Client: Which surface of the archaeal large ribosomal subunit protein eL33 does this antibody Fv cover?

Target sequence: MEGTIVNFRRNSTGQRTNHLIITVKDVDNKEKASKLVGKKVTYNTGKKDMIGKVNAIHGNKGAVRAVFETGLPGQCLGKKVKVDKIETFLY

Starting design: VH: EVQLVESGGGLVQPGGSLRLSCAASGYTYDEYFMNWVRQAPGKGLEWVGRIPMDDGFTQYSGKFKGRFTISADTSKNTAYLQMNSLRAEDTAVYYCARSDLGSIYQKLVWGQGTLVTVSS VL: DIQMTQSPSSLSASVGDRVTITCRSSQSLFFFKGKYELEWYQQKPGKAPKLLIYKASSLESGVPSRFSGSGSGTDFTLTISSLQPEDFATYYCFQGDSLPWTFGQGTKVEIK

Modelled complex:
Amino acid sequence: MEGTIVNFRRNSTGQRTNHLIITVKDVDNKEKASKLVGKKVTYNTGKKDMIGKVNAIHGNKGAVRAVFETGLPGQCLGKKVKVDKIETFLY
Amino acid sequence: EVQLVESGGGLVQPGGSLRLSCAASGYTYDEYFMNWVRQAPGKGLEWVGRIPMDDGFTQYSGKFKGRFTISADTSKNTAYLQMNSLRAEDTAVYYCARSDLGSIYQKLVWGQGTLVTVSS
Amino acid sequence: DIQMTQSPSSLSASVGDRVTITCRSSQSLFFFKGKYELEWYQQKPGKAPKLLIYKASSLESGVPSRFSGSGSGTDFTLTISSLQPEDFATYYCFQGDSLPWTFGQGTKVEIK
């Protein structure tokens, strides 16, 4: 499924470039958003994939928080991401 | 040093209510989730739910069917577990445990627990 | 929900023994570059659980090197290479991959 990066998450010490707020297509309430927690998020820079995880819901309109292992560049704002469905591996 | 201190446990009759508190020190409120985990006597660990301490949209195990509510007071760096319509099977030690908001790894840090006994 | 099943439920062992505890998840645990949100906790009577292993195989700071973790997919193992008197405890595996987070039922390690 497809999501859009809408902002960087701020904390009391400033902006966290590895912690993002993402809206996801067809996810418009917190019940739907809660089912996304744990899913993989992929942002393609054109050169490589940057990988994160949906860590929590954000607000009551279906947005989620994603944490990436490394900080994302500011140009990621407004860009698309892939939010993976749970993949079943047979091994 | 990070410390978590639970309080508010005690004896309560079936159908009663109790509010547990978990006061945290050693990090700022906006850096973690506070989790509640319980353990019935002689039994295993059971995750109850969590609250992000920065922006309190809680998530719960479905087992509790809306009887338990997690909340936070960020000004006190404190999380709460409100337990209503208590039953004998809710008798347990209740732990709070923090996990890092900015990390993809949980690495729970636990308080010492507070005992809740539900008995006639 | 992901169920975590530990084996054995209990065991008796002597100081110096090599002890192996297994944990199986009902679904494959997978996130990023083979790093799993699978953790092992030790709990002694009357005490809170203590983290031993995270990412399935990473040793937490301050934990003795006799503890090690391994595994992938659905099958994970905690090993104590030479059991010490202070290691008699109950051990839990924990998945932090998807909500609700779940623990194994525990493995009690007792002195023989």

Consultant: It covers a strand-rich face running through Ile51, Lys53, Asn55, Ile57, Arg65 and Val67, bordered by loops bearing Arg9, Asn11, Val37 and Glu69. All structures and binding effects here come from prediction, not laboratory measurement. H: and L: mark the antibody's heavy and light chains, each numbered sequentially; unprefixed residues are the target's.

Client: The opening round is H:p.Leu101Asn + H:p.Ile104Leu + H:p.Tyr105Trp, in CDR-H3. H:Leu101's backbone hydrogen-bonds to Asn55, H:Ile104 lies against Lys53, Val67 and Glu69, and H:Tyr105 hydrogen-bonds to Glu69. Before I order it, does it hurt binding?

Consultant: No, it is predicted to help, and becomes the incumbent, our best so far. H:Asn101 adds a hydrogen bond to Asn55, while H:Leu104 reaches Gly52 and forms a backbone hydrogen bond with Lys53. Together these may outweigh H:Trp105 letting go of Glu69.

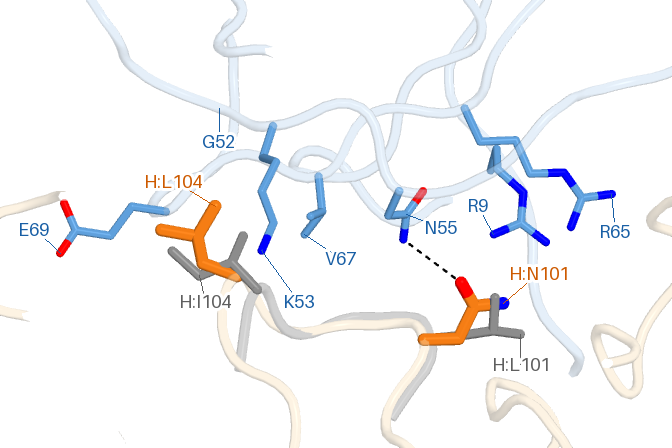
H:p.Ile104Leu and H:p.Leu101Asn near Lys53, Asn55 and Val67, with old side chains gray, new ones orange and target residues blue. In every panel, a dashed line is a polar contact in that particular model; a bond that most other predictions lack is treated as absent in the text.

Client: H:Phe57, in CDR-H2, rests on Ile57, Gly59 and Asn60. Does H:p.Phe57Val leave binding unchanged?

Consultant: No, predicted binding goes up, and we keep the replacement. Valine retains only Ile57, so a compact hydrophobic group apparently suits this spot better than a ring.

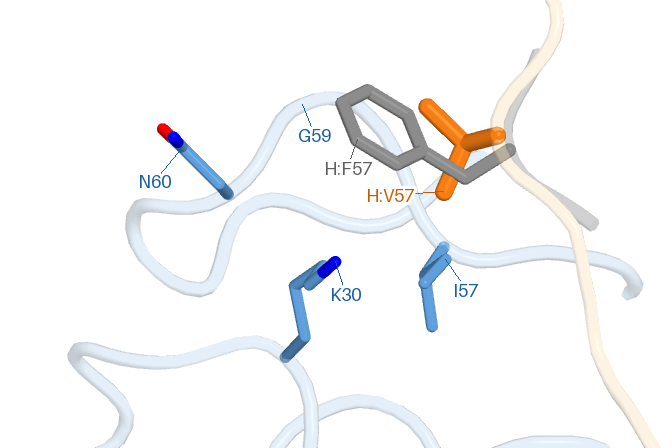
H:p.Phe57Val beside Ile57, Gly59 and Asn60.

Client: H:Gly102 grazes Arg16, Asn18, His19 and Val67; L:Phe30 lies on Lys40 and Lys53, and L:Leu99 on Val37. Would H:p.Gly102Ile + L:p.Phe30Met + L:p.Leu99Val strengthen binding?

Consultant: No, it is predicted to weaken sharply. No reliable pose emerges, so crowding at the former glycine is only a guess.

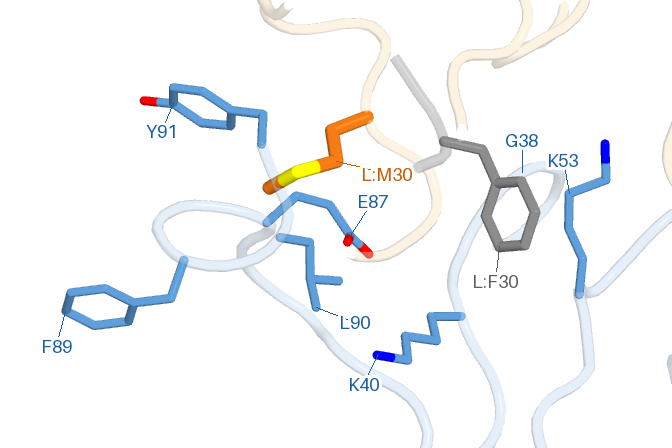
L:p.Phe30Met, overlaid on the incumbent's pose, near Lys40 and Lys53.

Client: H:Glu31 skims Asn11 and Arg16, and H:Asp55 forms a salt bridge with Arg65. Does H:p.Glu31Phe + H:p.Asp55Arg hurt?

Consultant: Yes, modelled binding suffers. The phenylalanine spreads across Arg9, Arg10, Asn11, Arg16 and His19, but H:Arg55 holds Arg65 only through a backbone hydrogen bond. Removing two acids from beside a basic patch probably costs attraction.

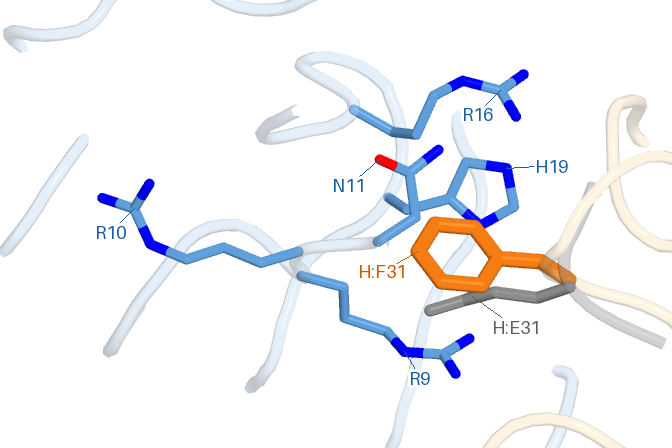
H:p.Glu31Phe among Arg9, Asn11, Arg16 and His19.

Client: H:Asp30 has no stable contact in the incumbent, H:Ser103 brushes Val67, and H:Leu104 holds Gly52, Lys53 and Glu69. Is binding unchanged with H:p.Asp30Gln + H:p.Ser103Asn + H:p.Leu104Ser?

Consultant: No, predicted binding falls steeply. H:Ser104 loses its hold, the pose shifts, and light-chain salt bridges to Lys53 and Glu69 vanish. Serine may be too small and polar here, though it isn't isolated.

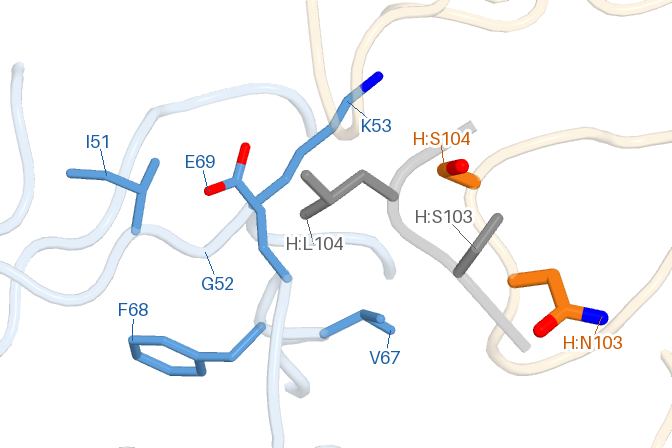
H:p.Leu104Ser and H:p.Ser103Asn near Lys53, Val67 and Glu69.

Client: L:Asp97 lightly touches Val37, Gly38 and Lys53, as H:Glu31 does Asn11 and Arg16. Would H:p.Glu31Phe + L:p.Asp97Ser bind more strongly?

Consultant: No, far more weakly, by prediction. The ring again covers the basic patch, but L:Ser97 has no lasting contact, and in a shifted pose L:Phe30 leaves Lys40 and Lys53. Neither replacement can be blamed alone.

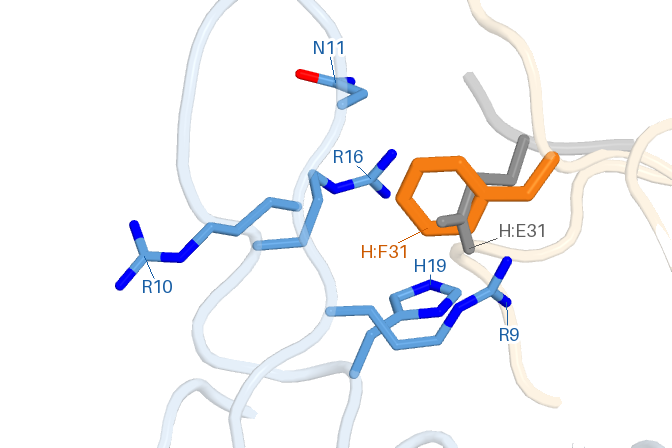
H:p.Glu31Phe facing Arg9, Arg10 and Arg16.

Client: Before I order H:p.Asp55Arg alone, replacing the acid paired with Arg65, does it hurt?

Consultant: Yes, computed binding suffers. The salt bridge disappears and the arginine finds no steady partner, suggesting that Arg65 wants an opposite charge.

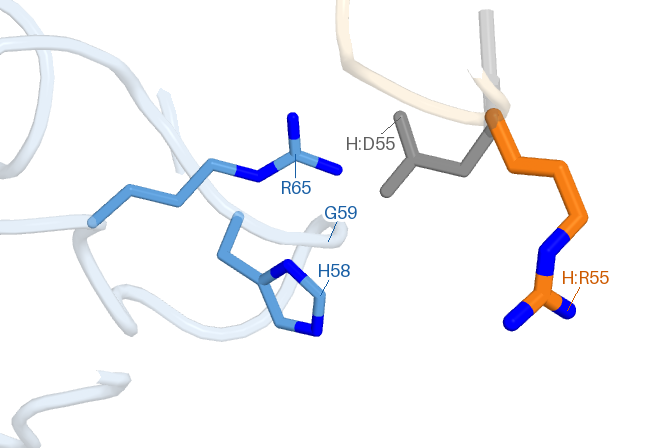
H:p.Asp55Arg near Arg65 and His58.

Client: H:Glu31, H:Ser103 and L:Ser98 only skirt Asn11 and Arg16, Val67, and Val37, respectively. Does H:p.Glu31Asp + H:p.Ser103Thr + L:p.Ser98Val leave binding unchanged?

Consultant: Yes, essentially unchanged in the prediction, so the incumbent stays. H:Asp31 gains a hydrogen bond to Asn11 and a salt bridge with Arg16, while the others remain marginal. The added contacts bring no evident benefit.

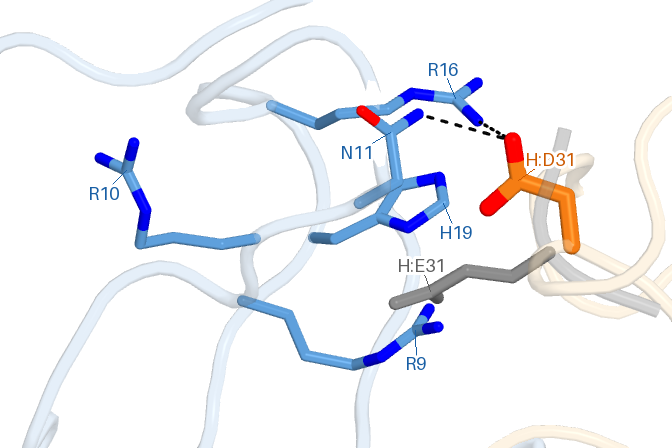
H:p.Glu31Asp beside Asn11 and Arg16.

Client: H:Tyr27 has no firm contact, L:Ser28 grazes Glu87, and H:Leu104 sits against Gly52 and Glu69. Would H:p.Tyr27Val + H:p.Leu104Asp + L:p.Ser28Trp strengthen binding?

Consultant: No, it is expected to weaken. The tryptophan settles on Thr88, Phe89 and Leu90, but H:Asp104 disengages and the light-chain bridges to Lys53 and Glu69 break. An acid probably fits poorly beside Val67 and Glu69.

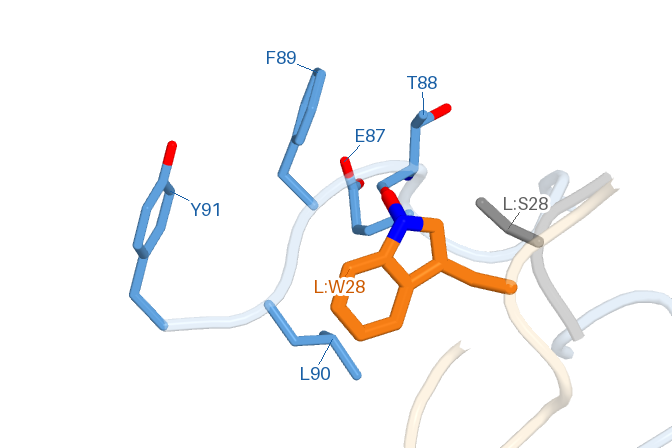
L:p.Ser28Trp against Thr88, Phe89 and Leu90.

Client: L:Trp101 makes no steady contact, and H:Glu31 just reaches Asn11 and Arg16. Does H:p.Glu31Phe + L:p.Trp101Tyr hurt?

Consultant: Yes, predicted binding drops. The tyrosine stays unengaged while the phenylalanine covers the same patch. Every combination containing H:Phe31 has lost ground, hinting that a ring is unwelcome there, though it never appears alone.

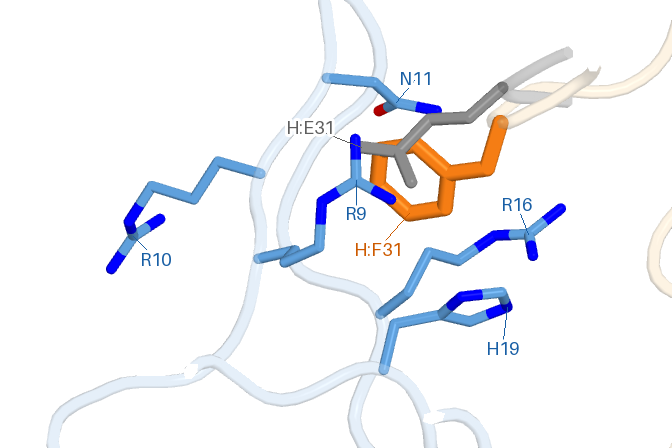
H:p.Glu31Phe near Arg9, Asn11 and His19.

Client: H:Leu104 contacts Gly52, Lys53 and Glu69, and L:Ser98 brushes Val37. Does H:p.Leu104Ile + L:p.Ser98Val leave binding unchanged?

Consultant: Yes, about the same in the model, and we don't adopt it. Isoleucine lies on Gly52, Lys53 and Val67 and keeps the backbone hydrogen bond, while the valine stays peripheral. Either branched hydrophobic residue seems to serve at H:104.

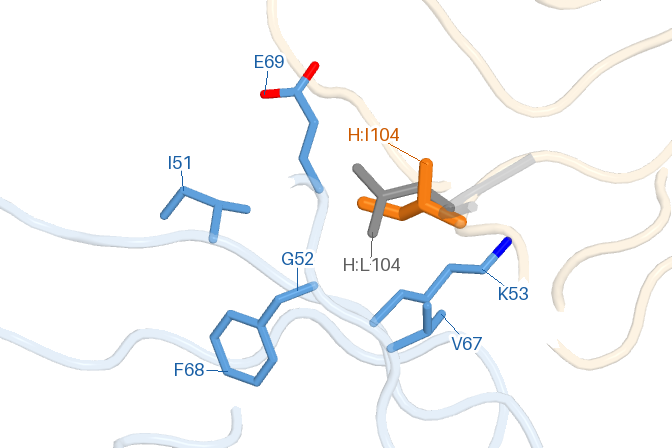
H:p.Leu104Ile beside Gly52, Lys53 and Val67.

Client: H:Asn101 now skims His19, Asn55 and Val67; L:Phe32 rests on Ile51 and Glu69, and L:Leu99 on Val37. Would H:p.Asn101Arg + L:p.Phe32Tyr + L:p.Leu99Phe strengthen binding?

Consultant: No, predicted binding weakens greatly. Both light-chain positions keep their partners, and the tyrosine adds a hydrogen bond to Glu69. However, H:Arg101 lands near Arg9 and Arg65, making charge repulsion the leading suspect.

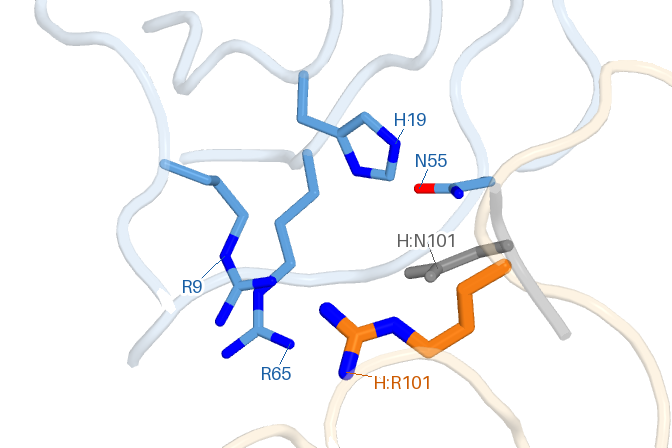
H:p.Asn101Arg near Arg9, Asn55 and Arg65.

Client: H:p.Leu104His alone replaces the leucine holding Gly52, Lys53 and Glu69. Before I order it, does it hurt?

Consultant: Yes, severely, according to the prediction. Histidine makes no stable contact, and both light-chain bridges to Lys53 and Glu69 go. This single replacement suggests that an aliphatic group here also steadies the neighbouring interface.

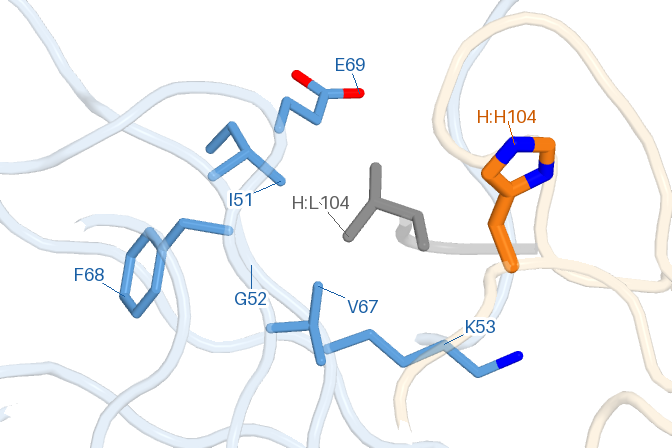
H:p.Leu104His near Gly52, Lys53 and Glu69.

Client: H:Asp30 lacks a steady partner in the incumbent. Does H:p.Asp30Gly leave binding unchanged?

Consultant: Yes, computed binding holds level, so we keep the aspartate. Glycine is equally unengaged, and the side chain seems dispensable in this pose.

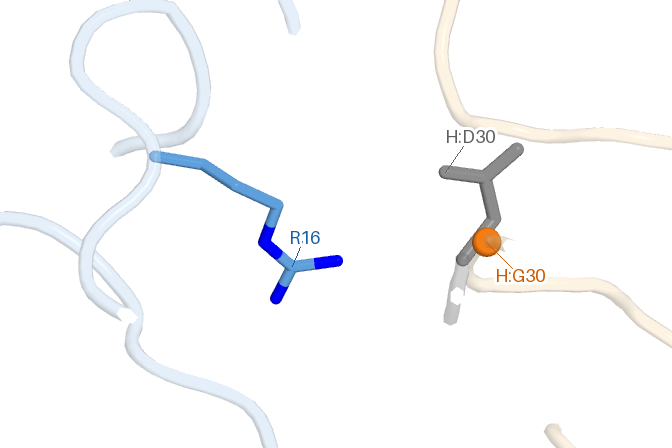
H:p.Asp30Gly near Arg16.

Client: H:Asp55 pairs with Arg65, H:Gln59 lies on Ile57, and L:Asp97 grazes Val37, Gly38 and Lys53. Would H:p.Asp55Pro + H:p.Gln59Pro + L:p.Asp97Val strengthen binding?

Consultant: No, the prediction is far worse, with no trustworthy pose. Two prolines might distort CDR-H2 while removing a useful acid, but there are no contacts to confirm that.

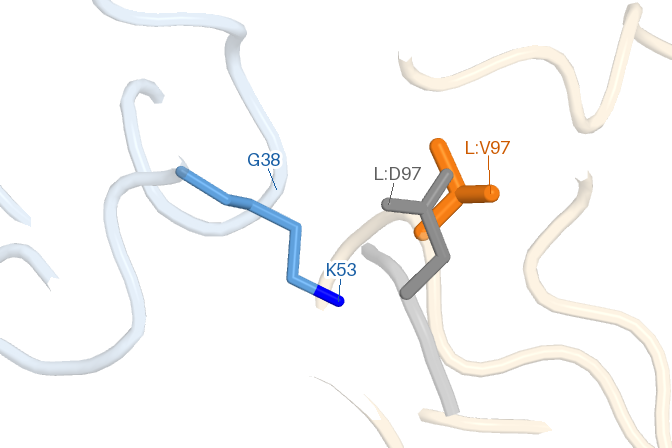
L:p.Asp97Val, overlaid on the incumbent's pose, near Gly38 and Lys53.

Client: L:Phe32 presses against Ile51 and Glu69. Does L:p.Phe32Met hurt?

Consultant: Yes, modelled binding suffers. Methionine keeps only Ile51, and H:Leu104 loses its backbone hydrogen bond to Lys53, although L:Gly96 gains one. A flat, rigid ring may brace this region better than a flexible chain.

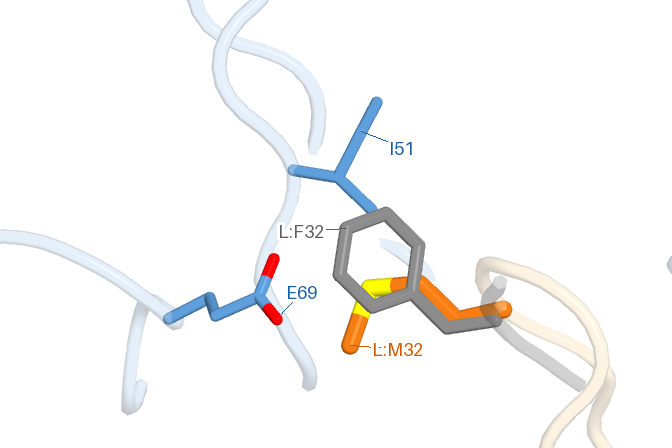
L:p.Phe32Met beside Ile51 and Glu69.

Client: L:Glu37 forms a salt bridge with Lys53, and L:Asp97 skirts Val37, Gly38 and Lys53. Does L:p.Glu37Asp + L:p.Asp97Ser leave binding unchanged?

Consultant: No, predicted binding goes up, giving a new incumbent. The shorter acid keeps the bridge, and the serine brushes Val37 and Gly38. The pose shifts: L:Phe31 settles on Lys40 and Ile51, while L:Phe30 leaves Lys40 and Lys53, and L:Phe32 leaves Glu69. This reseating may explain the gain, but since L:Ser97 also featured in a heavy loss, I credit only the pair.

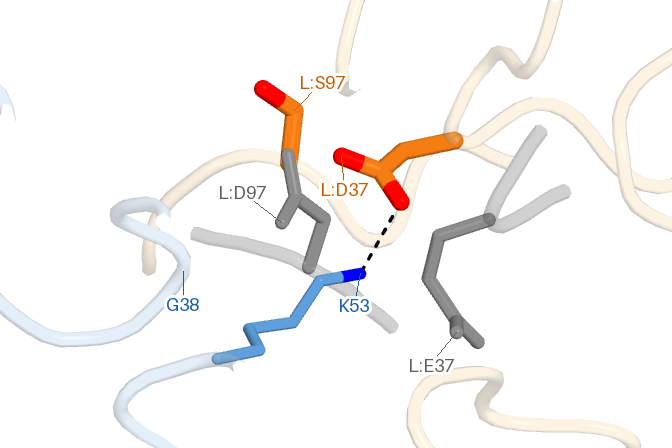
L:p.Asp97Ser and L:p.Glu37Asp near Gly38 and Lys53.

Client: H:Asp54 bridges Arg9 and Arg65; H:Leu104 now contacts Gly52, Lys53, Val67, Phe68 and Glu69; L:Ser97 skims Val37 and Gly38. Would H:p.Asp54Asn + H:p.Leu104Met + L:p.Ser97Arg strengthen binding?

Consultant: No, it is predicted to weaken. Methionine keeps all but Phe68, and the arginine hydrogen-bonds to Gly38's backbone. Neutral H:Asn54 loses both salt bridges, a plausible cause even though H:Glu31 and H:Asp55 pick up Arg9.

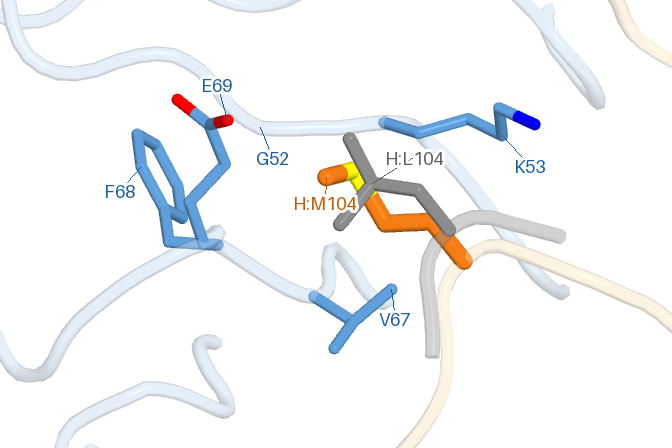
H:p.Leu104Met among Gly52, Lys53, Val67 and Phe68.

Client: Which design comes out best overall?

Consultant: The incumbent, carrying H:p.Phe57Val + H:p.Leu101Asn + H:p.Ile104Leu + H:p.Tyr105Trp + L:p.Glu37Asp + L:p.Asp97Ser. It is predicted to bind far better than the start, with a confidently modelled interface.

Final design: VH: EVQLVESGGGLVQPGGSLRLSCAASGYTYDEYFMNWVRQAPGKGLEWVGRIPMDDGVTQYSGKFKGRFTISADTSKNTAYLQMNSLRAEDTAVYYCARSDNGSLWQKLVWGQGTLVTVSS VL: DIQMTQSPSSLSASVGDRVTITCRSSQSLFFFKGKYDLEWYQQKPGKAPKLLIYKASSLESGVPSRFSGSGSGTDFTLTISSLQPEDFATYYCFQGSSLPWTFGQGTKVEIK

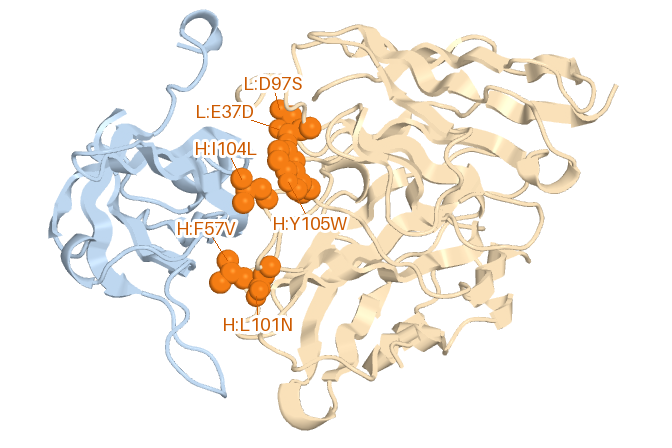
The whole final complex, with the target pale blue, the binder pale orange and side chains that differ from the start as orange spheres.

Client: So what does this target want from a binder?

Consultant: The predictions favor leucine or isoleucine at H:104, lying on Gly52, Lys53 and Val67, and compact valine at H:57 against Ile57. They favor acids at H:54 and H:55 for Arg9 and Arg65, and at L:37 for Lys53. Phenylalanines at L:31 and L:32 cover Lys40 and Ile51, L:Leu99 covers Val37, and neutral H:Asn101 joins H:Phe33 and H:Arg50 around Asn55. H:Asp30 touches Asn11 and Ser12 in the final model, though it looked dispensable earlier.

They argue against positive charge near Arg9 and Arg65, polar residues at H:104 and methionine at L:32. Less firmly, because these came only in combinations, they discourage phenylalanine at H:31, bulk at H:102 and prolines in CDR-H2. Extra contacts at the rim do not by themselves promise better predicted binding.